User: The target is a MarR family transcriptional regulator.

Target sequence: MLMKALDFIQIFASNVRRLDFRLSSAQVILAVIAGYRRHSTITEATRLHPNTVTNILQDLIAQGYVNRIGDGRPYVYRPTADGEQLAGNLLDKNTFPGT

Starting minibinder: MSRSERLRAGAKFYFILLRLQRRKEAGEAISAADVKAEADELLEGSPFFLVFEHDGKTYVAREPKEGVDIDQPPVFAATFDDKGKTILALLKPN

Predicted starting complex, target first:
Amino acid sequence: MLMKALDFIQIFASNVRRLDFRLSSAQVILAVIAGYRRHSTITEATRLHPNTVTNILQDLIAQGYVNRIGDGRPYVYRPTADGEQLAGNLLDKNTFPGT
Amino acid sequence: MSRSERLRAGAKFYFILLRLQRRKEAGEAISAADVKAEADELLEGSPFFLVFEHDGKTYVAREPKEGVDIDQPPVFAATFDDKGKTILALLKPN
């Protein structure tokens, strides 16, 4: 039932590869799922370059995983239902004991 | 706990671990208190935490709020063993 923290991170990385997804993109969608809803807080959480976060958010929006809300600054980002499904696949329920 | 709440907790947990891993890779010693501090920062306000012991190690999730059924709270706990290796328990509330 117990699992080492490094196993959790390694399982996440394995799921990213299995889904043919980039690690940085997976980290951005997970930041949005975690409740980081502004570009600045997403950047801080992921520790990615701000321009990389901008590009990834644009891609995630285009793919239907994230919505951008608002007409001006600051924009708010929220996950879509498809984004939540993707996050579930990235976290794999098998890492959640007792299922 | 709803599916969205479970996903949010899992995602927050990933970032707690990632931050702790980065600090450990930078040469920092990580203690149980460091784990609790990270968890408190990211999981503040959640009603679904508890403190428990397993195999002689203390795992920290925040205590459930008064009136919350302890048999239901989601438990995200992490600790470091006496040898400095990270040990993590992801417990499903039943």

All structures and binding effects here are model predictions, and experiments might show something different. What does the binder substitution K92Y do?

Advisor: Predicted binding is much stronger. Neither Lys92 nor Tyr92, on strand 4, keeps steady contact with the target, so the effect appears indirect. The binder shifts: its Lys12 gains a hydrogen bond to target Tyr36, its Arg19 gains one to the backbone of target Glu44, and its Phe15 reaches target Gln27, while some other contacts lapse. This mutant becomes the reference.

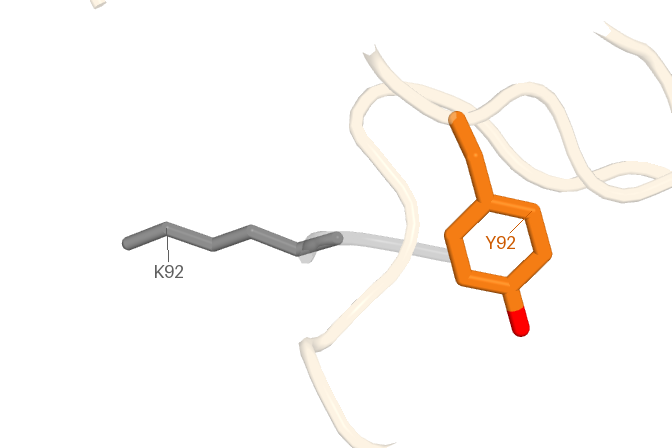
K92Y, with the old binder overlaid on the new pose, the old side chain gray and the new orange; target residues, otherwise blue, are too distant to appear. The close-ups each come from a single predicted structure, whose polar contacts are dashed; the text counts only contacts that most of the models share.

User: What about F13I?

Advisor: It weakens predicted binding sharply. Both side chains, on helix 1, lie against target Phe8. The contacts alone don't explain the drop, though an aromatic ring may fit that neighbor better than branched isoleucine.

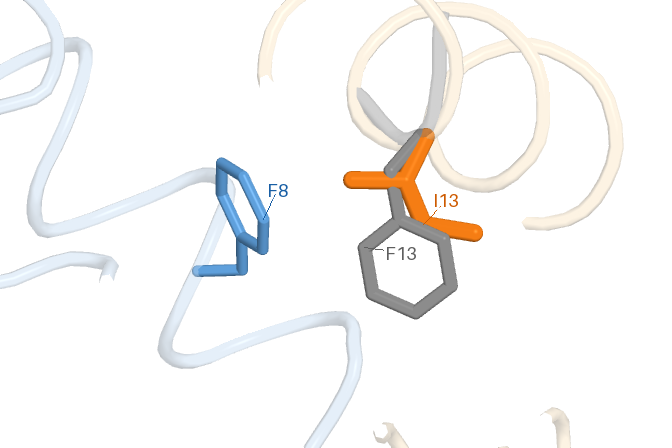
F13I beside target Phe8.

User: And S4T?

Advisor: Predicted binding is about the same. Threonine retains a hydroxyl and the hydrogen bond from the start of helix 1 to target Glu84, so its extra methyl seems to add little. The reference keeps Ser4.

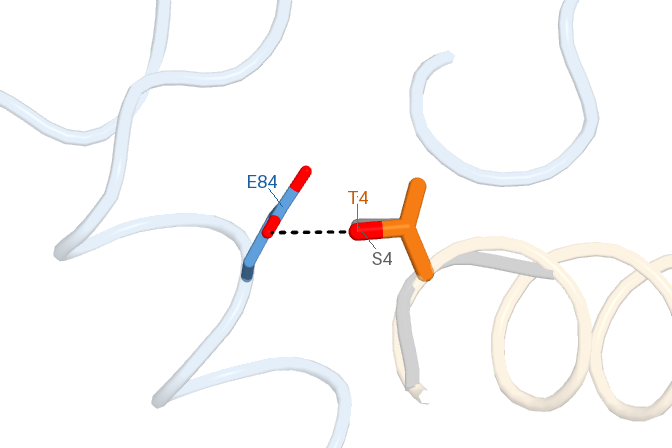
S4T beside target Glu84.

User: How does L7K+F15M+L18M fare?

Advisor: This mutant is predicted to bind far more weakly. In helix 1, Phe15 rests against target Gln27, Leu30, Ala31 and Thr46, whereas Met15 only grazes that region. Lys7 trades leucine's packing against target Glu84 for a hydrogen bond to its backbone, and Met18 settles against target Ile9. Losing the ring is a plausible cause, but it isn't isolated.

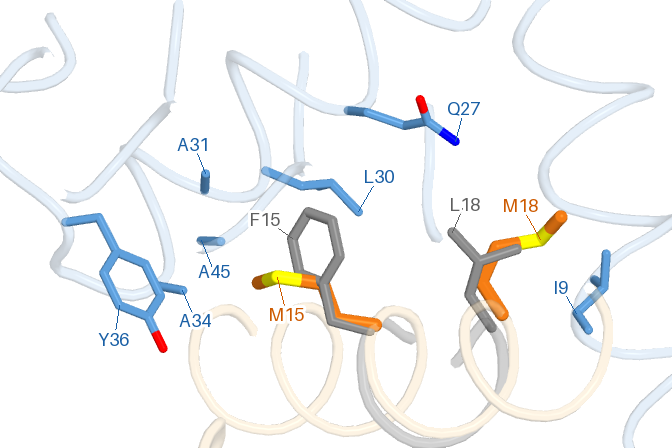
F15M and L18M near target Ile9, Gln27, Leu30 and Ala31.

User: What happens with R8E+K12H+R19E?

Advisor: Predicted binding becomes much weaker. Binder Glu19 replaces a like-charge pairing with a salt bridge to target Arg47, but loses the hydrogen bond to the target's Glu44 backbone. Binder position 12 switches its hydrogen bond from target Tyr36 to the backbone of target Ala34, which position 8 still touches. The pose also shifts, and the salt bridge apparently cannot offset the combined changes.

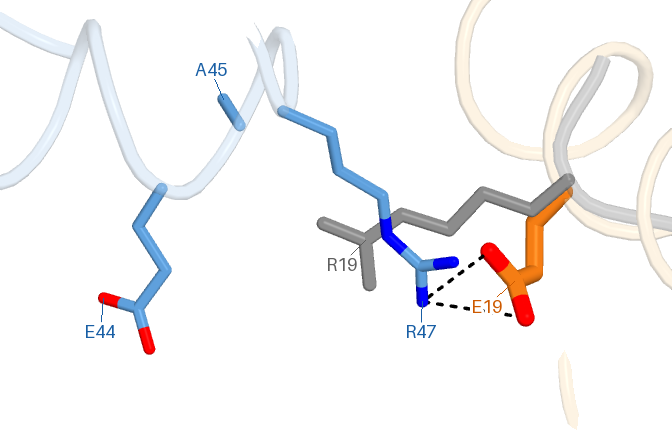
R19E with target Glu44, Ala45 and Arg47.

User: What does G10E do?

Advisor: It causes a large drop in predicted binding. Gly10 in helix 1 scarcely reaches target Phe8 and Leu91; glutamate presses against both and forms a salt bridge with target Lys93. Burying a charge beside hydrophobic residues may cost more than that bridge returns. Binder Leu17 also loses target Ile9.

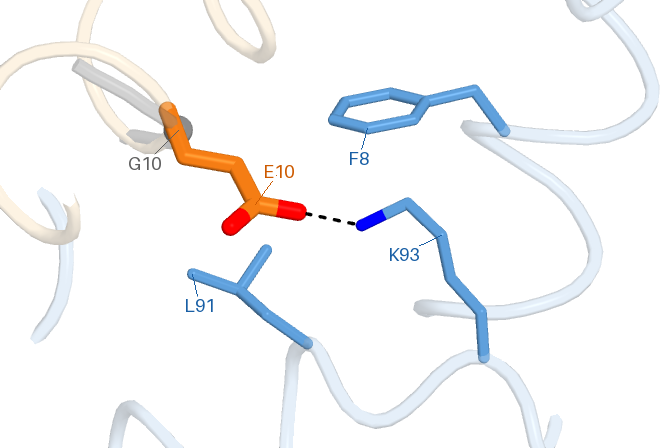
G10E with target Phe8, Leu91 and Lys93.

User: And S4D+R8W+Y14M?

Advisor: Predicted binding is weaker. Binder Met14 keeps tyrosine's contacts with target Phe8, Phe12 and Leu30 and adds Ile9 and Leu91, but loses the hydrogen bond to target Gln27. Binder Asp4 puts a like charge beside target Glu84 in place of a hydrogen bond, while Trp8 gains a bond to the target's Ala34 backbone. Either lost hydrogen bond could contribute.

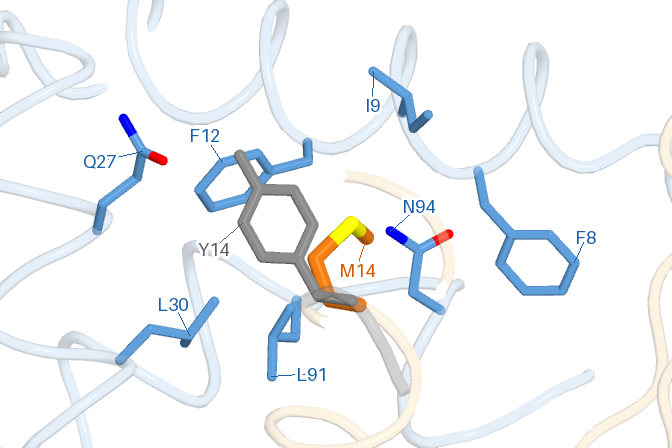
Y14M among target Phe8, Ile9, Phe12, Gln27, Leu30 and Leu91.

User: How about L18V?

Advisor: There is little change in predicted binding. Binder Leu18 only brushes target Ile9 and Gln27. Valine sits more firmly against Ile9, but binder Gln21 loses target Leu6, possibly an even trade. Leu18 stays.

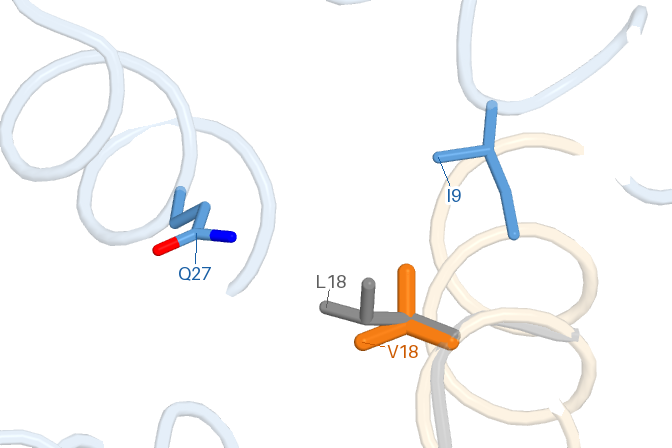
L18V near target Ile9 and Gln27.

User: What comes of R3L+F13I+T79M?

Advisor: Much weaker binding is predicted. Thr79 on strand 3 touches target Leu2 and pairs backbone to backbone with target Met3 and Ala5. Met79 instead rests on Ala5 and bonds to the backbone of target Phe8. Binder position 3 loses only a faint contact with target Gly88. F13I is already very damaging alone, so the altered pairing cannot be assigned the blame.

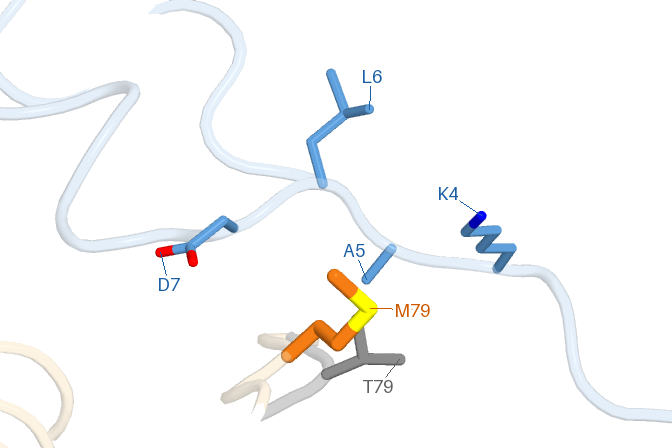
T79M near target Lys4, Ala5, Leu6 and Asp7, with the old binder overlaid on the new pose.

User: What about K12L+A89L+P93A?

Advisor: Predicted binding is stronger, and this mutant, which retains Tyr92, becomes the reference. Binder Leu12 gives up lysine's hydrogen bond to target Tyr36 and lies against both that residue and target Ala34, a reasonable setting for a nonpolar side chain. Positions 89 and 93 on strand 4 have no lasting target contact before or after. Leu12 offers the most direct explanation, but the others could act indirectly.

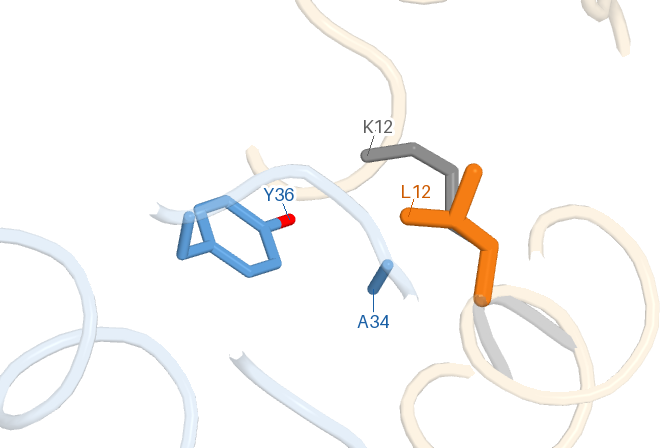
K12L beside target Ala34 and Tyr36.

User: How does A11W+F15L+R19W do?

Advisor: Predicted binding falls steeply. Binder Ala11 fits against target Leu30 and Ala34; tryptophan spreads onto target Phe12, Gln27 and Ala31 too, taking over part of the surface Phe15 covers in the reference. Binder Leu15 merely skims target Ala45, and Trp19 loses arginine's hydrogen bonds to the target backbone at Glu44 and Ala45. Crowding and lost contacts may both matter.

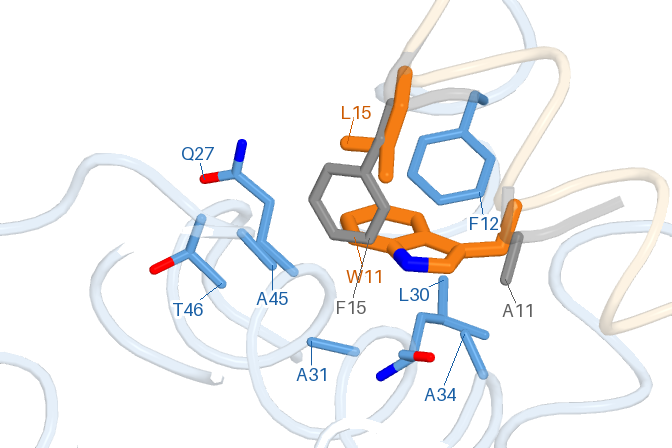
A11W and F15L near target Phe12, Gln27, Leu30, Ala31, Ala34 and Ala45.

User: And L12R+L42V+F80L?

Advisor: Predicted binding holds roughly level, so the reference stands. Binder Arg12 keeps the contacts with target Ala34 and Tyr36 and adds a hydrogen bond to the Ala34 backbone, suggesting this position need not be nonpolar. Val42 on helix 2 preserves a backbone hydrogen bond to target Tyr36, and Leu80 on strand 3 still meets target Ala5.

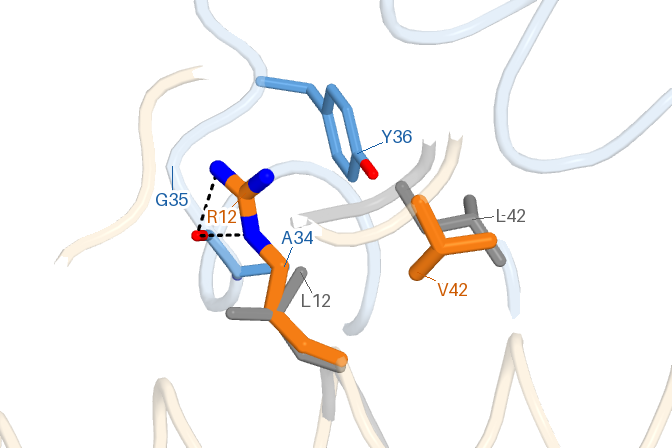
L12R and L42V with target Ala34, Gly35 and Tyr36.

User: What does R8Y do?

Advisor: It leaves predicted binding essentially unchanged and isn't carried forward. Binder Tyr8 still leans on target Ala34 but lacks arginine's hydrogen bond to that backbone, which therefore seems dispensable.

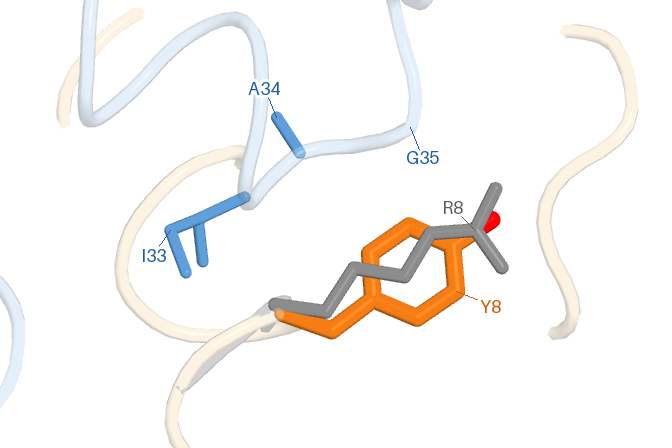
R8Y near target Ile33, Ala34 and Gly35.

User: How about Q21T?

Advisor: The prediction is for similar binding. The shorter threonine on helix 1 hardly reaches target Ile9, which glutamine contacts. Binder Tyr14 and Leu18 pick up that residue, perhaps compensating. Gln21 stays.

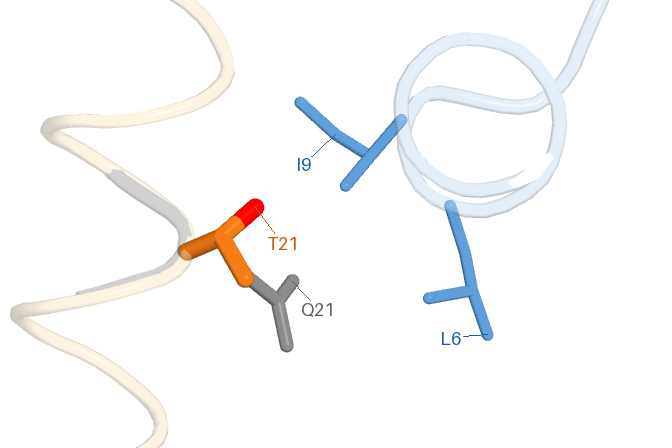
Q21T near target Leu6 and Ile9.

User: What happens with R8Q+G10W+F76I?

Advisor: Predicted binding hardly moves, and the reference is retained. Binder Trp10 reaches target Met3, Phe8, Leu91 and Lys93, far beyond glycine's light touch, while Ile76 on strand 3 loses phenylalanine's contact with target Phe8. Binder Gln8 preserves arginine's interactions with target Ala34. Gain and loss may cancel, and the tolerance of tryptophan hints that G10E suffers from charge more than size.

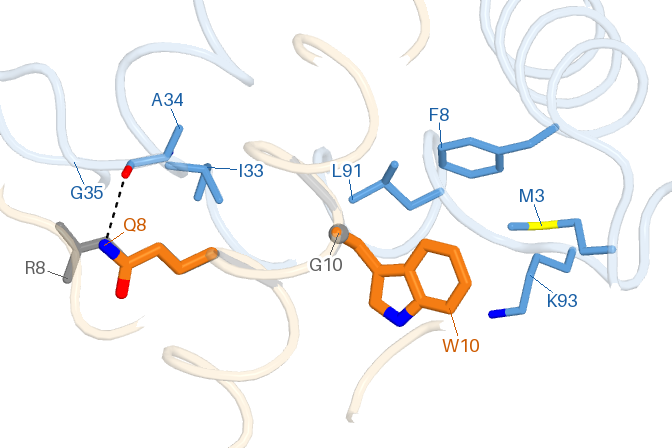
G10W and R8Q with target Met3, Phe8, Ala34, Leu91 and Lys93.

User: And L12I?

Advisor: Predicted binding is comparable. Binder Ile12 keeps target Ala34 but loses Tyr36, suggesting that packing on this ring is not essential. The reference keeps Leu12.

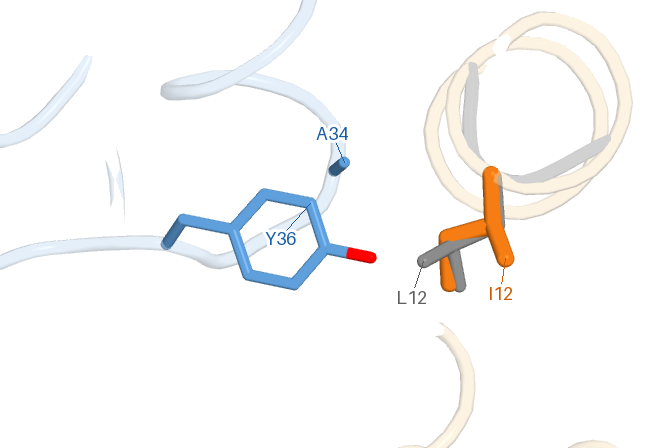
L12I beside target Ala34 and Tyr36.

User: What about F15P+T79S+F80S?

Advisor: This mutant has far weaker predicted binding. Binder Pro15 loses all of phenylalanine's steady contacts and may distort helix 1, where Ser4 and Tyr14 lose their hydrogen bonds to target Glu84 and Gln27. On strand 3, Ser79 preserves the backbone pairing, but Ser80 only brushes target Ala5. Proline is the likeliest cause, though it is not tested alone.

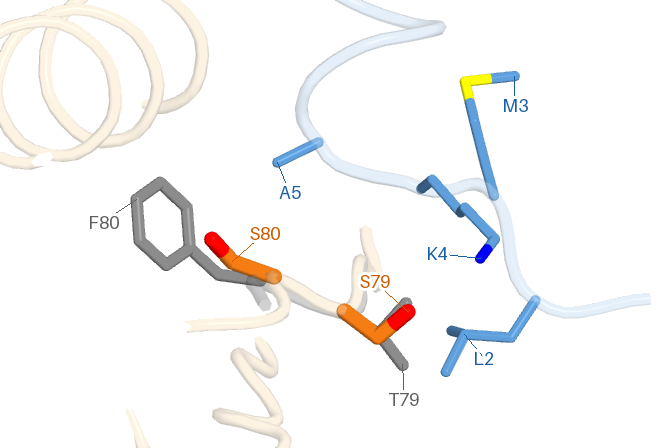
T79S and F80S along target Leu2, Met3, Lys4 and Ala5.

User: Which design is best overall?

Advisor: The one carrying K12L+A89L+K92Y+P93A, whose predicted binding is much stronger than the starting design's and whose interface is modelled with confidence.

Its sequence: MSRSERLRAGALFYFILLRLQRRKEAGEAISAADVKAEADELLEGSPFFLVFEHDGKTYVAREPKEGVDIDQPPVFAATFDDKGKTILLLLYAN

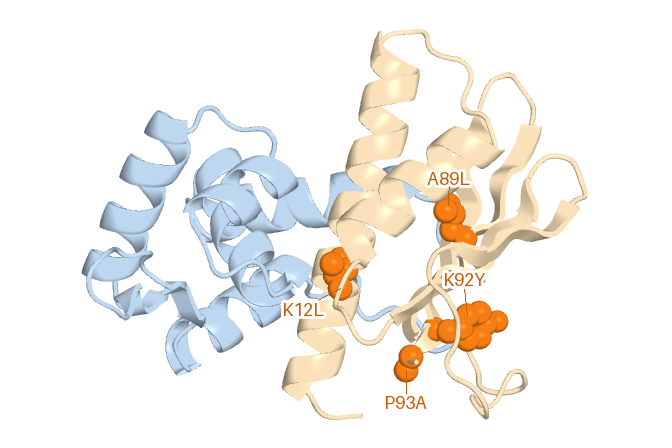
The final complex, with the target pale blue, the binder pale orange and the substituted side chains as orange spheres.

User: What does this target want from a binder?

Advisor: The predictions favor a largely hydrophobic face on helix 1: Phe13 against target Phe8, Tyr14 among target Phe8, Phe12 and Leu30 with a hydrogen bond to Gln27, and Phe15 spanning target Gln27, Leu30, Ala31, Ala45 and Thr46. Of these aromatics, only Phe13 is tested alone. The favored design also has a small residue at binder position 11, a hydroxyl at 4 for target Glu84, Arg19 bonding to the target backbone, and backbone pairing between position 79 and target Met3 and Ala5.

Away from the interface, the predictions favor Tyr92, and they support Leu89 and Ala93 as a set with interface residue Leu12. Binder positions 8, 12, 18 and 21 tolerate some variety. The predictions argue against isoleucine at 13, glutamate at 10 and, from combined substitutions only, replacing the ring at 15 or the arginine at 19. A new salt bridge is no guarantee of stronger predicted binding.